Computed variants of an antibody Fv against an MgtE N-terminal domain

A tryptophan sat in a loop of this target site, beside helices that alternated leucines with many glutamates and aspartates. The site therefore offered a binder both greasy surface and dense negative charge. The target was the MgtE N-terminal domain-containing protein from Brachyspira, a magnesium transporter family member; the binder was an antibody Fv.

Target sequence: MLKELLLPEIEDLIEQNQWEDISEILSLWQEAETADLITSIKKNEDKINIFKTLPKEYSIKVFPELVSIDQEHIIESMTDDEKKRIT
Starting Fv, heavy then light chain: VH: QVQLVQSGAEVKETGESLNISCKVSGNNKKIRGISWVRQMPGNGLEWMGRINARRDQTNYRPSFQGHVTISADKSTSTAYLQWRSLKASDTAMYYCARLKIIRDPETGIAVFGLIWGQGTMVTVSS VL: EIVMTQSPLTLPVTPGAPASISCRSSQSLLDSDRNFRLDWYLQKPGQSPQLLIYLVSNRASGVPDRFSGSGSGTDFTLKISRVEAEDVGVYYCMQLLGGLDFGQGTRLEIK

Computed backbone of the complex, before any changes:
Amino acid sequence: MLKELLLPEIEDLIEQNQWEDISEILSLWQEAETADLITSIKKNEDKINIFKTLPKEYSIKVFPELVSIDQEHIIESMTDDEKKRIT
Amino acid sequence: QVQLVQSGAEVKETGESLNISCKVSGNNKKIRGISWVRQMPGNGLEWMGRINARRDQTNYRPSFQGHVTISADKSTSTAYLQWRSLKASDTAMYYCARLKIIRDPETGIAVFGLIWGQGTMVTVSS
Amino acid sequence: EIVMTQSPLTLPVTPGAPASISCRSSQSLLDSDRNFRLDWYLQKPGQSPQLLIYLVSNRASGVPDRFSGSGSGTDFTLKISRVEAEDVGVYYCMQLLGGLDFGQGTRLEIK
């Protein structure tokens, strides 16, 4: 519900390439809620950018909450070193 | 600075149609999520519904479903509240509102607050 | 839909006296980020509503420190330590957890 109200404003931040603002907003949320928001984003490129901008410790907790297809796309975008951090 | 500018006051009769507007203006004037809020004379604020203009998705409070239509035109950055057939009980002030990110300068916490249009008074006589 | 109940609905106050407004929600306003999604708005005569307090207790920009908010769960309070003439208007609590539900409003009046 709050995610539905905020999605238009998050999409505005995406268009402005304001990834750090998105990360600061989302990193205060429960990890499952951030995963649900990422599910709502249409473009895989934007999902990947959001995830990679999250604080490292927070992103490790968010990753297992993502749906399988989003996990796959995010993993495919990563180097071997990046993958080690989340596995 | 983003502003919401609403259309002017309306005086109508029951059974007439009406379309009132809310235009997003300012530096970055893309339309986004817009809510409509009714305030009947002498009464409080009631959320009616919202539109996500990019996704063309609307959500209504159940009591307003079917009575009003919320829409948007991205090319003009304008949201609309429409009635096909006005009732006398539609006499009210109508506000459009948008969520905006508010950042606390000391803590850095980002939250959302509403930015409001100036209101459109609609008077419906029987 | 979350029912928001304010009391009192009318609050006459002598200038300089304190004021207190209660807001109760039909369910907890706790969100996933462990904040309570309760805001306060002030509608001065002839104006659109203006944000006064966000997330229970944080004053919006330009709001004097005589305004304070508190509460948790389903029970929230707005306090004005010393009411001034410019404080007249209708105060609304609003939930932002899901949808936008307002209290009935509290009309603050100067005696």
């Amino acid at each position: 519900m709050l995610k539905e109200l905020l999605l238009p404003e998050i999409e505005d931040l995406i268009e402005q390439n304001q990834w750090e603002d998105i990360s600061e907003i989302l990193s205060l949320w429960q990890e499952a809620e951030t995963a649900d928001l990422i599910t709502s984003i249409k473009k895989n490129e934007d999902k990947i950018n959001i995830f990679k901008t999250l604080p490292k410790e927070y992103s490790i907790k968010v990753f297992p909450e993502l749906v399988s297809i989003d996990q796959e796309h995010i993993i495919e975008s990563m180097t071997d070193d990046e993958k080690k951090r989340i596995t | 600075q983003v502003q919401l500018v609403q259309s002017g006051a309306e005086v109508k009769e029951t059974g007439e149609s009406l379309n009132i507007s809310c235009k997003v203006s300012g530096n970055n004037k893309k339309i986004r999520g817009i809510s409509w809020v009714r305030q009947m004379p002498g009464n409080g604020l009631e959320w009616m519904g919202r539109i996500n203009a990019r996704r063309d998705q609307t959500n209504y409070r159940p009591s307003f479903q079917g009575h009003v239509t919320i829409s948007a035109d991205k090319s003009t950055s304008t949201a609309y509240l429409q009635w096909r057939s006005l009732k006398a009980s539609d006499t009210a002030m109508y506000y459009c509102a948008r969520l905006k990110i508010i950042r606390d300068p000391e803590t850095g916490i980002a939250v959302f607050g509403l930015i409001w249009g100036q209101g459109t008074m609609v008077t419906v006589s029987s | 839909e979350i029912v928001m109940t304010q009391s009192p609905l009318t609050l006459p106050v002598t200038p300089g006296a304190p004021a207190s407004i209660s807001c109760r929600s039909s369910q907890s306003l706790l969100d996933s980020d462990r904040n309570f999604r309760l805001d306060w708005y002030l509608q001065k005569p002839g104006q659109s509503p203006q944000l006064l307090i966000y997330l229970v207790s944080n004053r919006a920009s330009g709001v004097p420190d005589r305004f304070s908010g508190s509460g948790s769960g389903t029970d929230f309070t707005l306090k004005i330590s010393r009411v001034e003439a410019e404080d007249v208007g209708v105060y609304y609590c609003m939930q932002l957890l899901g949808g936008l539900d307002f209290g009935q409003g509290t009309r603050l009046e100067i005696k």

Binder residues carry the prefix H: or L:, and residues without a prefix belong to the target. Numbering runs sequentially along each chain, not by an antibody scheme. Every structure and outcome below was computed; nothing was measured at the bench. In the starting model, heavy-chain arginines and a lysine faced the acidic residues, while CDR-H3 and the light chain met mostly leucines and isoleucine. Each variant was compared with the current lead, at first the starting Fv.

1. The substitutions were H:Gly33Leu (CDR-H1), H:Asn52Leu (CDR-H2) and L:Arg37Asp (CDR-L1). H:Gly33 made slight contact with Pro8, H:Asn52 lay against Pro8, and L:Arg37 lay against Leu2. Predicted binding was weaker, and the current lead stayed. The model gave no dependable placement for the new side chains, so their contacts could not be read. Placing a negative charge on an acidic target may have contributed.

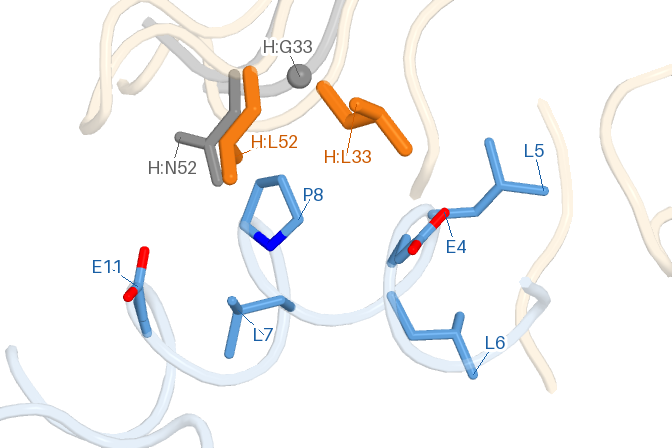
Close-up of H:Asn52Leu and H:Gly33Leu laid onto the earlier design's pose, with target residues Glu4, Leu5, Leu6, Leu7, Pro8 and Glu11; the old side chains are gray, the new ones orange and the target blue. Only one of the repeated predictions is pictured each time, with dashes for its possible hydrogen bonds; some don't hold up in repeat predictions, and the text doesn't count them.

2. H:Ile101Gln (CDR-H3) was combined with L:Leu96Arg (CDR-L3). H:Ile101 sat against Leu13 and Ile25; L:Leu96 lightly met Leu2 and Leu5. The predicted effect was negative, and neither substitution was kept. No reliable pose showed what replaced the old contacts. Both changes put polar or charged groups where the target was hydrophobic, a likely cost.

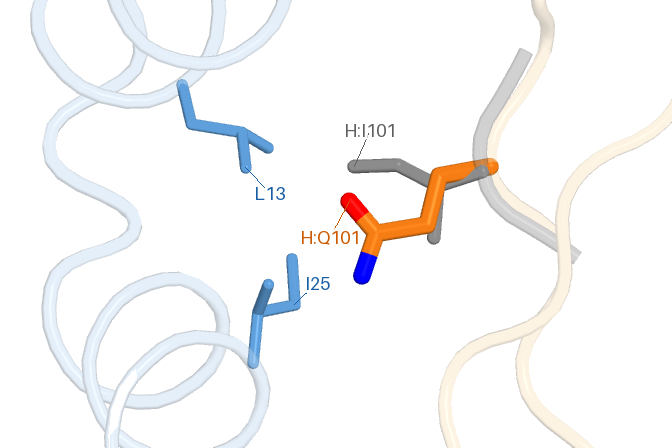
Close-up of H:Ile101Gln laid onto the earlier design's pose, with target residues Leu13 and Ile25.

3. H:Asn52Tyr joined L:Leu96Thr. The old residues were again H:Asn52, against Pro8, and L:Leu96, in slight contact with Leu2 and Leu5. The pair was predicted to be damaging, so the current lead was unchanged. The variant's pose was too uncertain to say which substitution mattered, or why.

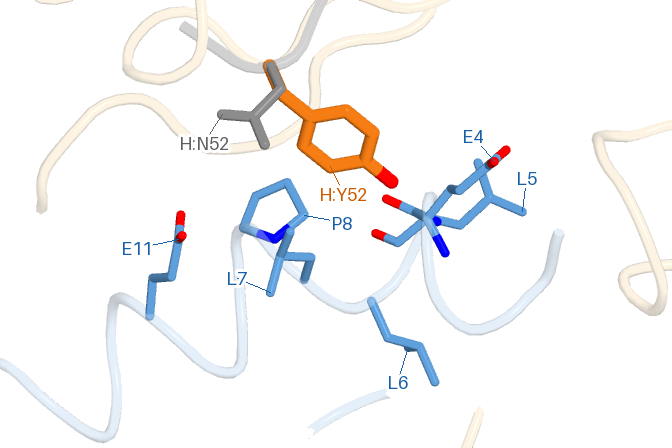
Close-up of H:Asn52Tyr laid onto the earlier design's pose, with target residues Glu4, Leu5, Leu6, Leu7, Pro8 and Glu11.

4. This variant carried H:Arg55Ala (CDR-H2) and H:Phe112Tyr (CDR-H3). H:Arg55 contacted Leu7, Glu11 and Lys42, with a salt bridge to Glu11 and a hydrogen bond to the backbone of Ser40. H:Phe112 rested on Leu6. The pair was predicted to be tolerated, with binding about level, and was not carried forward. H:Ala55 held no lasting contact, whereas H:Tyr112 kept Leu6, reached Leu2 and hydrogen-bonded to Trp29. Those gains may have offset the lost arginine contacts.

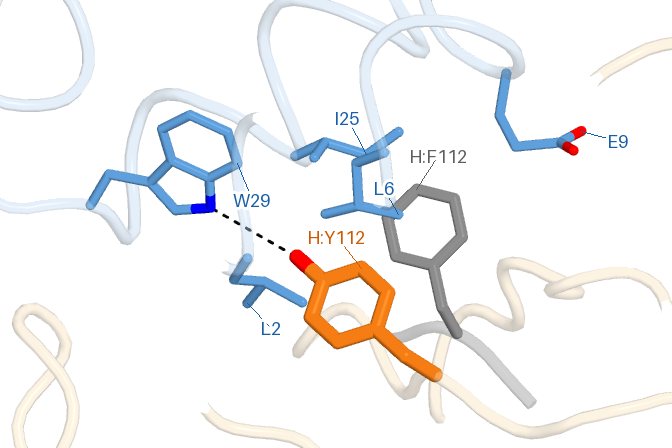
Close-up of H:Phe112Tyr with target residues Leu2, Leu6, Glu9, Ile25 and Trp29.

5. Two CDR-H3 substitutions were made, H:Ile101Leu and H:Val111Leu. H:Ile101 touched Leu13 and Ile25; H:Val111 had no lasting target contact. Predicted binding was stronger, and both leucines entered the current lead. H:Leu101 kept its two partners, added Glu9 and Asp21, and its backbone hydrogen-bonded to Glu9. H:Leu111 still lacked a lasting contact. The broader contact at 101 probably helped, though the two changes were not separated.

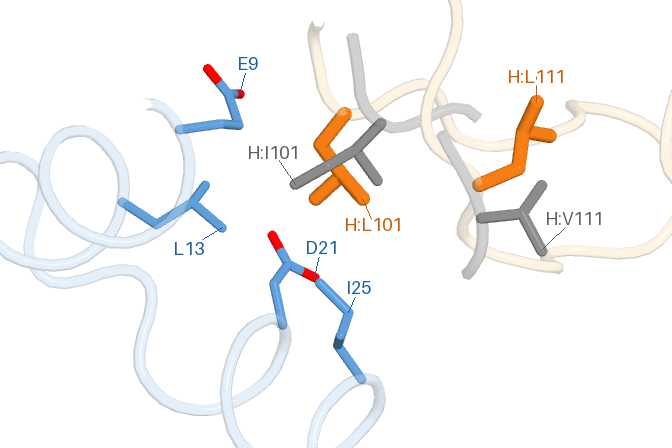
Close-up of H:Ile101Leu and H:Val111Leu with target residues Glu9, Leu13, Asp21 and Ile25.

6. H:Gly33Leu was paired with L:Gly98Val (CDR-L3). Both glycines made only slight contact, H:Gly33 with Pro8 and L:Gly98 with Leu2. Predicted binding was much weaker, and the current lead remained. The model offered no trustworthy pose. Both new side chains are larger than glycine, so crowding is a possible reason.

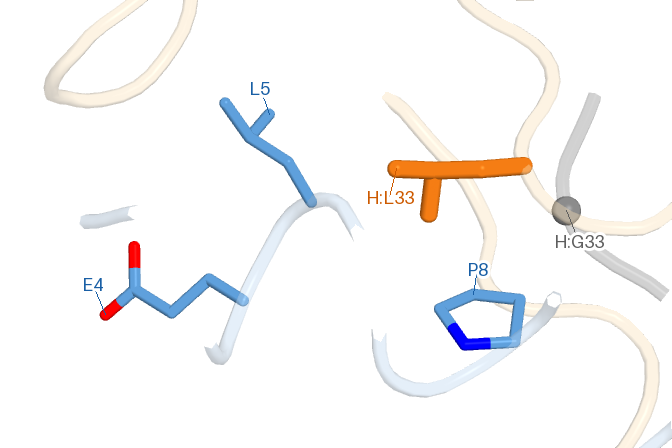
Close-up of H:Gly33Leu with target residues Glu4, Leu5 and Pro8.

7. The substitutions were H:Asn52Tyr, H:Gly108Arg (CDR-H3) and L:Leu100Asp (CDR-L3). H:Asn52 lay against Pro8, H:Gly108 brushed Glu24, and L:Leu100 brushed Leu5. The combination was predicted to be severely damaging and was dropped. New contacts could not be assigned with confidence. An aspartate in place of a leucine near Leu5 was a plausible part of the loss.

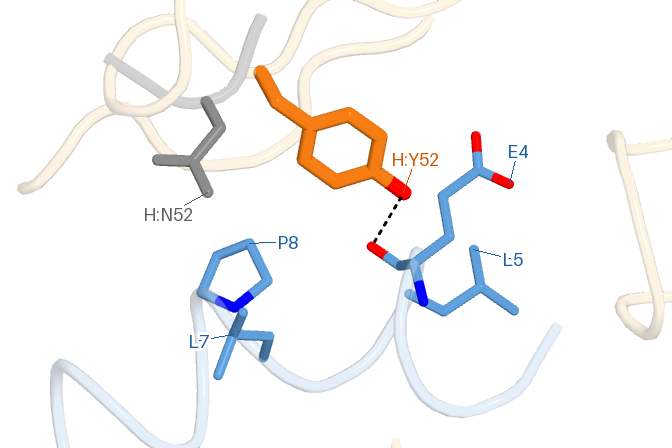
Close-up of H:Asn52Tyr with target residues Glu4, Leu5, Leu7 and Pro8.

8. H:Arg55Lys accompanied L:Asp33Lys (CDR-L1). H:Arg55 met Leu7 and Lys42, paired with Glu11 and hydrogen-bonded to the backbone of Ser40; L:Asp33 lay against Leu28. The predicted effect was close to nil, and the current lead was retained. H:Lys55 kept Leu7 and the Ser40 bond but lost Glu11 and Lys42, while L:Lys33 still met Leu28. The contacts that survived may explain the tolerance.

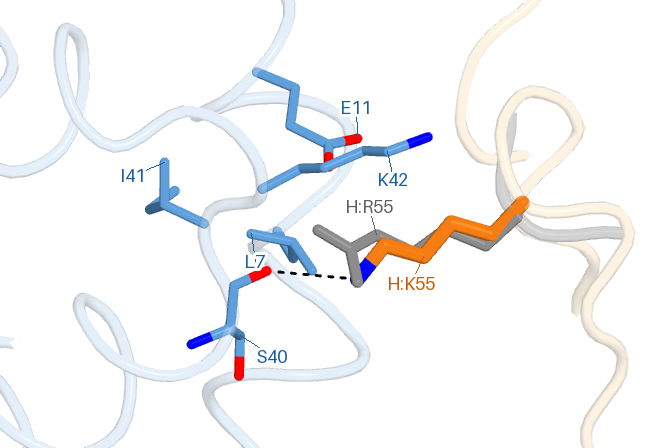
Close-up of H:Arg55Lys with target residues Leu7, Glu11, Ser40, Ile41 and Lys42.

9. In CDR-L1, L:Asp31Tyr/L:Asn35Arg was tried. L:Asp31 formed a salt bridge with Lys3 but also sat near the like-charged Glu33; L:Asn35 had no lasting contact. The variant was predicted to be advantageous and became the current lead. L:Tyr31 settled against Leu2 and Trp29 and hydrogen-bonded to Glu33, while L:Arg35 made slight contact with Leu28. Exchanging an acid for a neutral aromatic probably suited this mixed patch, although the pair was not split.

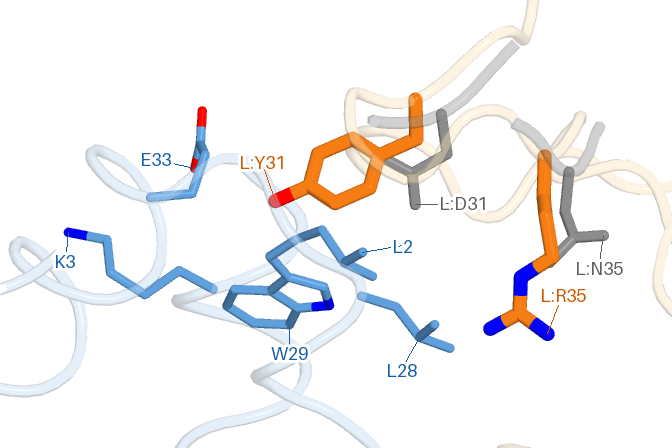
Close-up of L:Asp31Tyr and L:Asn35Arg with target residues Leu2, Lys3, Leu28, Trp29 and Glu33.

10. Three substitutions came together: H:Ile109Tyr (CDR-H3), L:Arg35Glu and L:Leu97Pro (CDR-L3). H:Ile109 slightly touched Glu24, L:Arg35 slightly touched Leu28, and L:Leu97 shared a backbone-to-backbone hydrogen bond with Leu2. Predicted binding was weaker, leaving the current lead in place. That backbone bond survived, but H:Tyr109 and L:Glu35 had no lasting contacts, and H:Lys100 and H:Leu101 lost theirs with Glu9. Adding an acid near an acidic target may have been unfavorable.

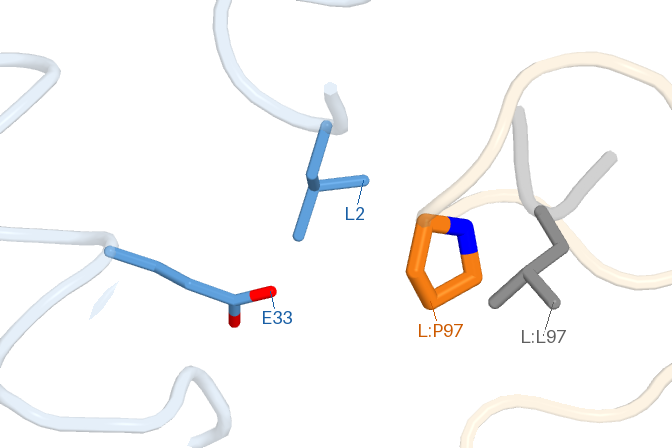
Close-up of L:Leu97Pro with target residues Leu2 and Glu33.

11. H:Leu101Val was combined with L:Ser32Gly. H:Leu101 contacted Glu9, Leu13, Asp21 and Ile25, with a backbone hydrogen bond to Glu9; L:Ser32 touched Gln30 and hydrogen-bonded to its backbone. The pair was predicted to be damaging and was not adopted. H:Val101 kept only Leu13. L:Gly32 formed a backbone-to-backbone bond with Leu28 instead. Valine's smaller side chain probably covered less of the target.

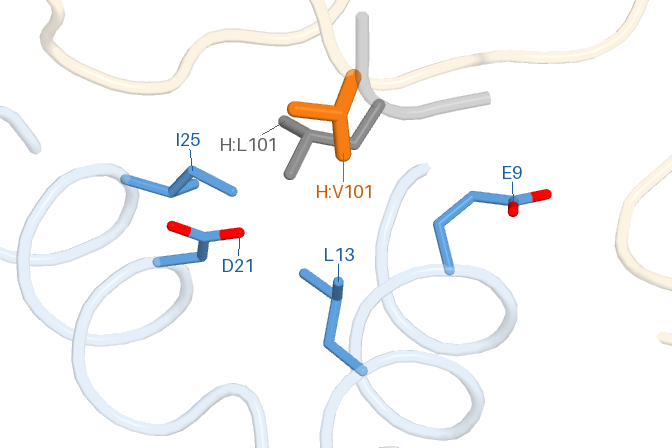
Close-up of H:Leu101Val with target residues Glu9, Leu13, Asp21 and Ile25.

12. This variant held H:Arg32Lys (CDR-H1), H:Arg103Ser (CDR-H3) and L:Leu96Asn. H:Arg32 met Pro8 and Asp12 and paired with Asp12 and Glu15; H:Arg103 paired with Asp21 and Glu24; L:Leu96 lightly touched Leu2 and Leu5. The predicted effect was negative, and the current lead stood. H:Lys32 paired with Glu9 and Asp12, H:Ser103 held nothing, and L:Asn96 kept its slight contacts. Serine's lack of charge likely cost the salt bridges at 103.

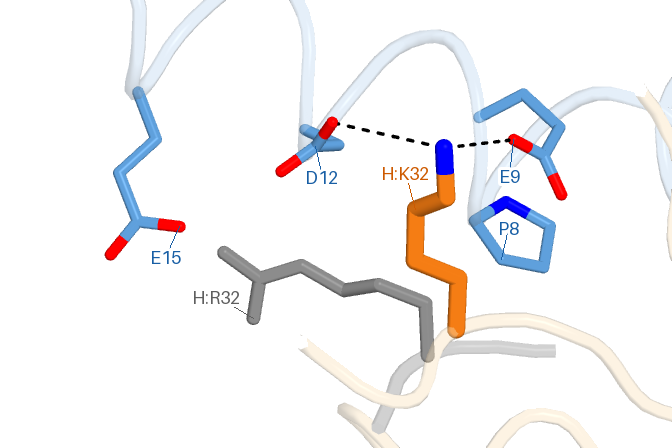
Close-up of H:Arg32Lys with target residues Pro8, Glu9, Asp12 and Glu15.

13. H:Lys30Leu (CDR-H1), H:Arg98Lys and H:Phe112Leu (both CDR-H3) were introduced. H:Lys30 paired with Glu15, H:Arg98 with Glu9 and Asp12, and H:Phe112 touched Leu6, Glu9 and Ile25. Predicted binding was weaker, so none was carried forward. H:Leu30 only rested on Glu15, H:Lys98 kept Asp12 alone, and H:Leu112 kept Leu6 alone. Lost charge pairing and a smaller side chain both fit the result.

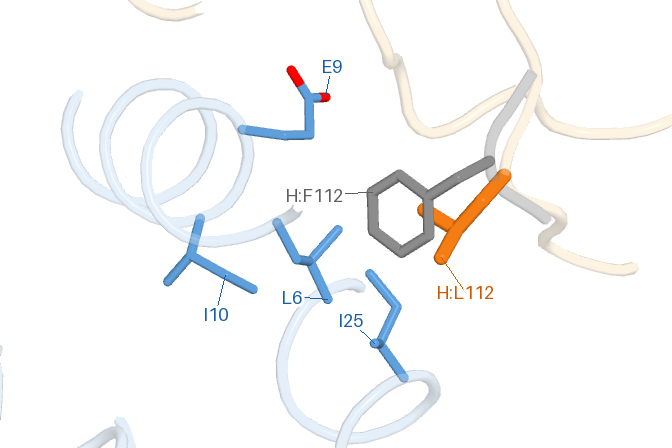
Close-up of H:Phe112Leu with target residues Leu6, Glu9, Ile10 and Ile25.

14. The substitutions were H:Asn52Tyr, H:Ile109Phe and H:Gly113Phe (CDR-H3). H:Asn52 lay against Pro8, H:Ile109 slightly touched Glu24, and H:Gly113 had no lasting contact. Predicted binding was stronger, and all three joined the current lead. H:Tyr52 covered Leu7, Pro8 and Glu11 and hydrogen-bonded to Glu11; H:Phe109 reached Leu6, Ile25 and Trp29; H:Phe113 gained nothing lasting. The added aromatic contacts probably helped. H:Tyr52 had also appeared in two weaker combinations, so its own effect stayed unresolved.

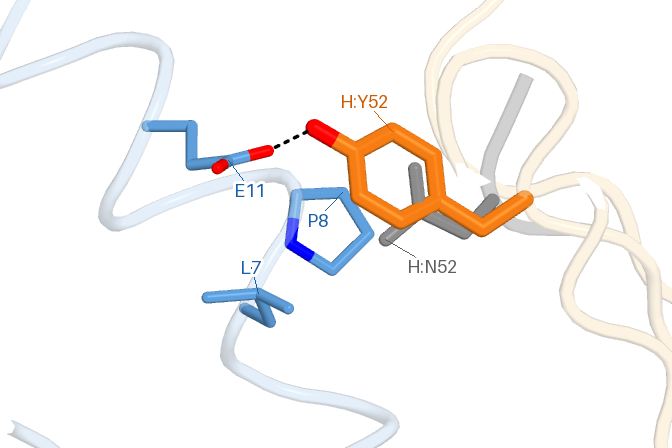
Close-up of H:Asn52Tyr with target residues Leu7, Pro8 and Glu11.

15. Two light-chain substitutions were made, L:Arg37Tyr and L:Leu100Ile. L:Arg37 now had no lasting contact, and L:Leu100 lay against Leu5. Binding was predicted to be about unchanged, and the current lead was kept. L:Tyr37 gained Leu2, while L:Ile100 held Leu5. Leucine and isoleucine are similar in size and polarity, which fits the tolerance at 100.

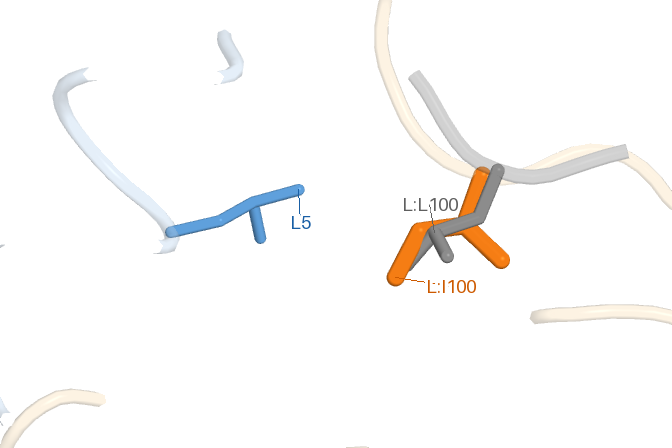
Close-up of L:Leu100Ile with target residue Leu5.

The best design overall was the lead from variant 14, carrying H:Asn52Tyr, H:Ile101Leu, H:Ile109Phe, H:Val111Leu, H:Gly113Phe, L:Asp31Tyr and L:Asn35Arg. Its predicted binding was far stronger than that of the starting Fv, with moderate confidence in the modelled interface.

Final Fv, heavy then light chain: VH: QVQLVQSGAEVKETGESLNISCKVSGNNKKIRGISWVRQMPGNGLEWMGRIYARRDQTNYRPSFQGHVTISADKSTSTAYLQWRSLKASDTAMYYCARLKLIRDPETGFALFFLIWGQGTMVTVSS VL: EIVMTQSPLTLPVTPGAPASISCRSSQSLLYSDRRFRLDWYLQKPGQSPQLLIYLVSNRASGVPDRFSGSGSGTDFTLKISRVEAEDVGVYYCMQLLGGLDFGQGTRLEIK

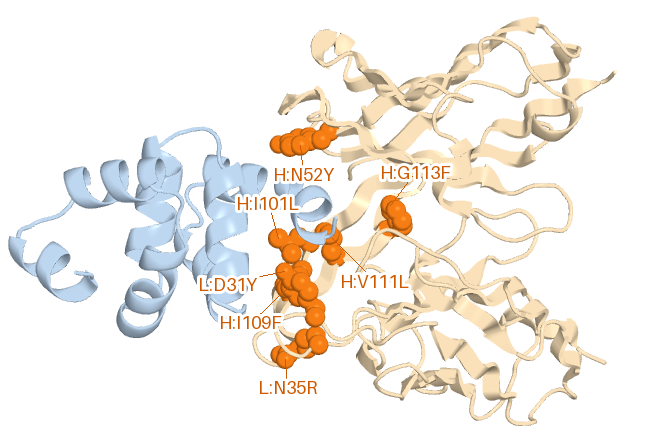
The whole final complex, with the target pale blue, the binder pale orange and the side chains that differ from the start shown as orange spheres.

What this target wanted from a binder

The predictions favored positive charge toward the acidic helices: H:Lys30, H:Arg32, H:Arg98 and H:Arg103 paired with Glu9, Asp12, Glu15, Asp21 and Glu24. Variants that altered these residues were weaker, though always in combinations. H:Arg55 seemed more replaceable, since alanine and lysine each appeared in variants that held level.

Hydrophobic side chains suited the leucine-rich surface. At H:101, leucine was favored; glutamine and valine appeared only in weaker variants. At H:112, an aromatic looked preferable to leucine. Aromatics at H:52, H:109 and L:31 accompanied gains, but H:Tyr52 also occurred in weaker variants, as did tyrosine at H:109. L:Leu96 was best left alone, since arginine, threonine and asparagine there all came with losses, whereas L:100 accepted leucine or isoleucine.

The predictions advised against new acids at L:35, L:37 and L:100, and against leucine at H:Gly33. Each of these occurred only in weaker variants, but always beside other substitutions, so the individual blame remained uncertain.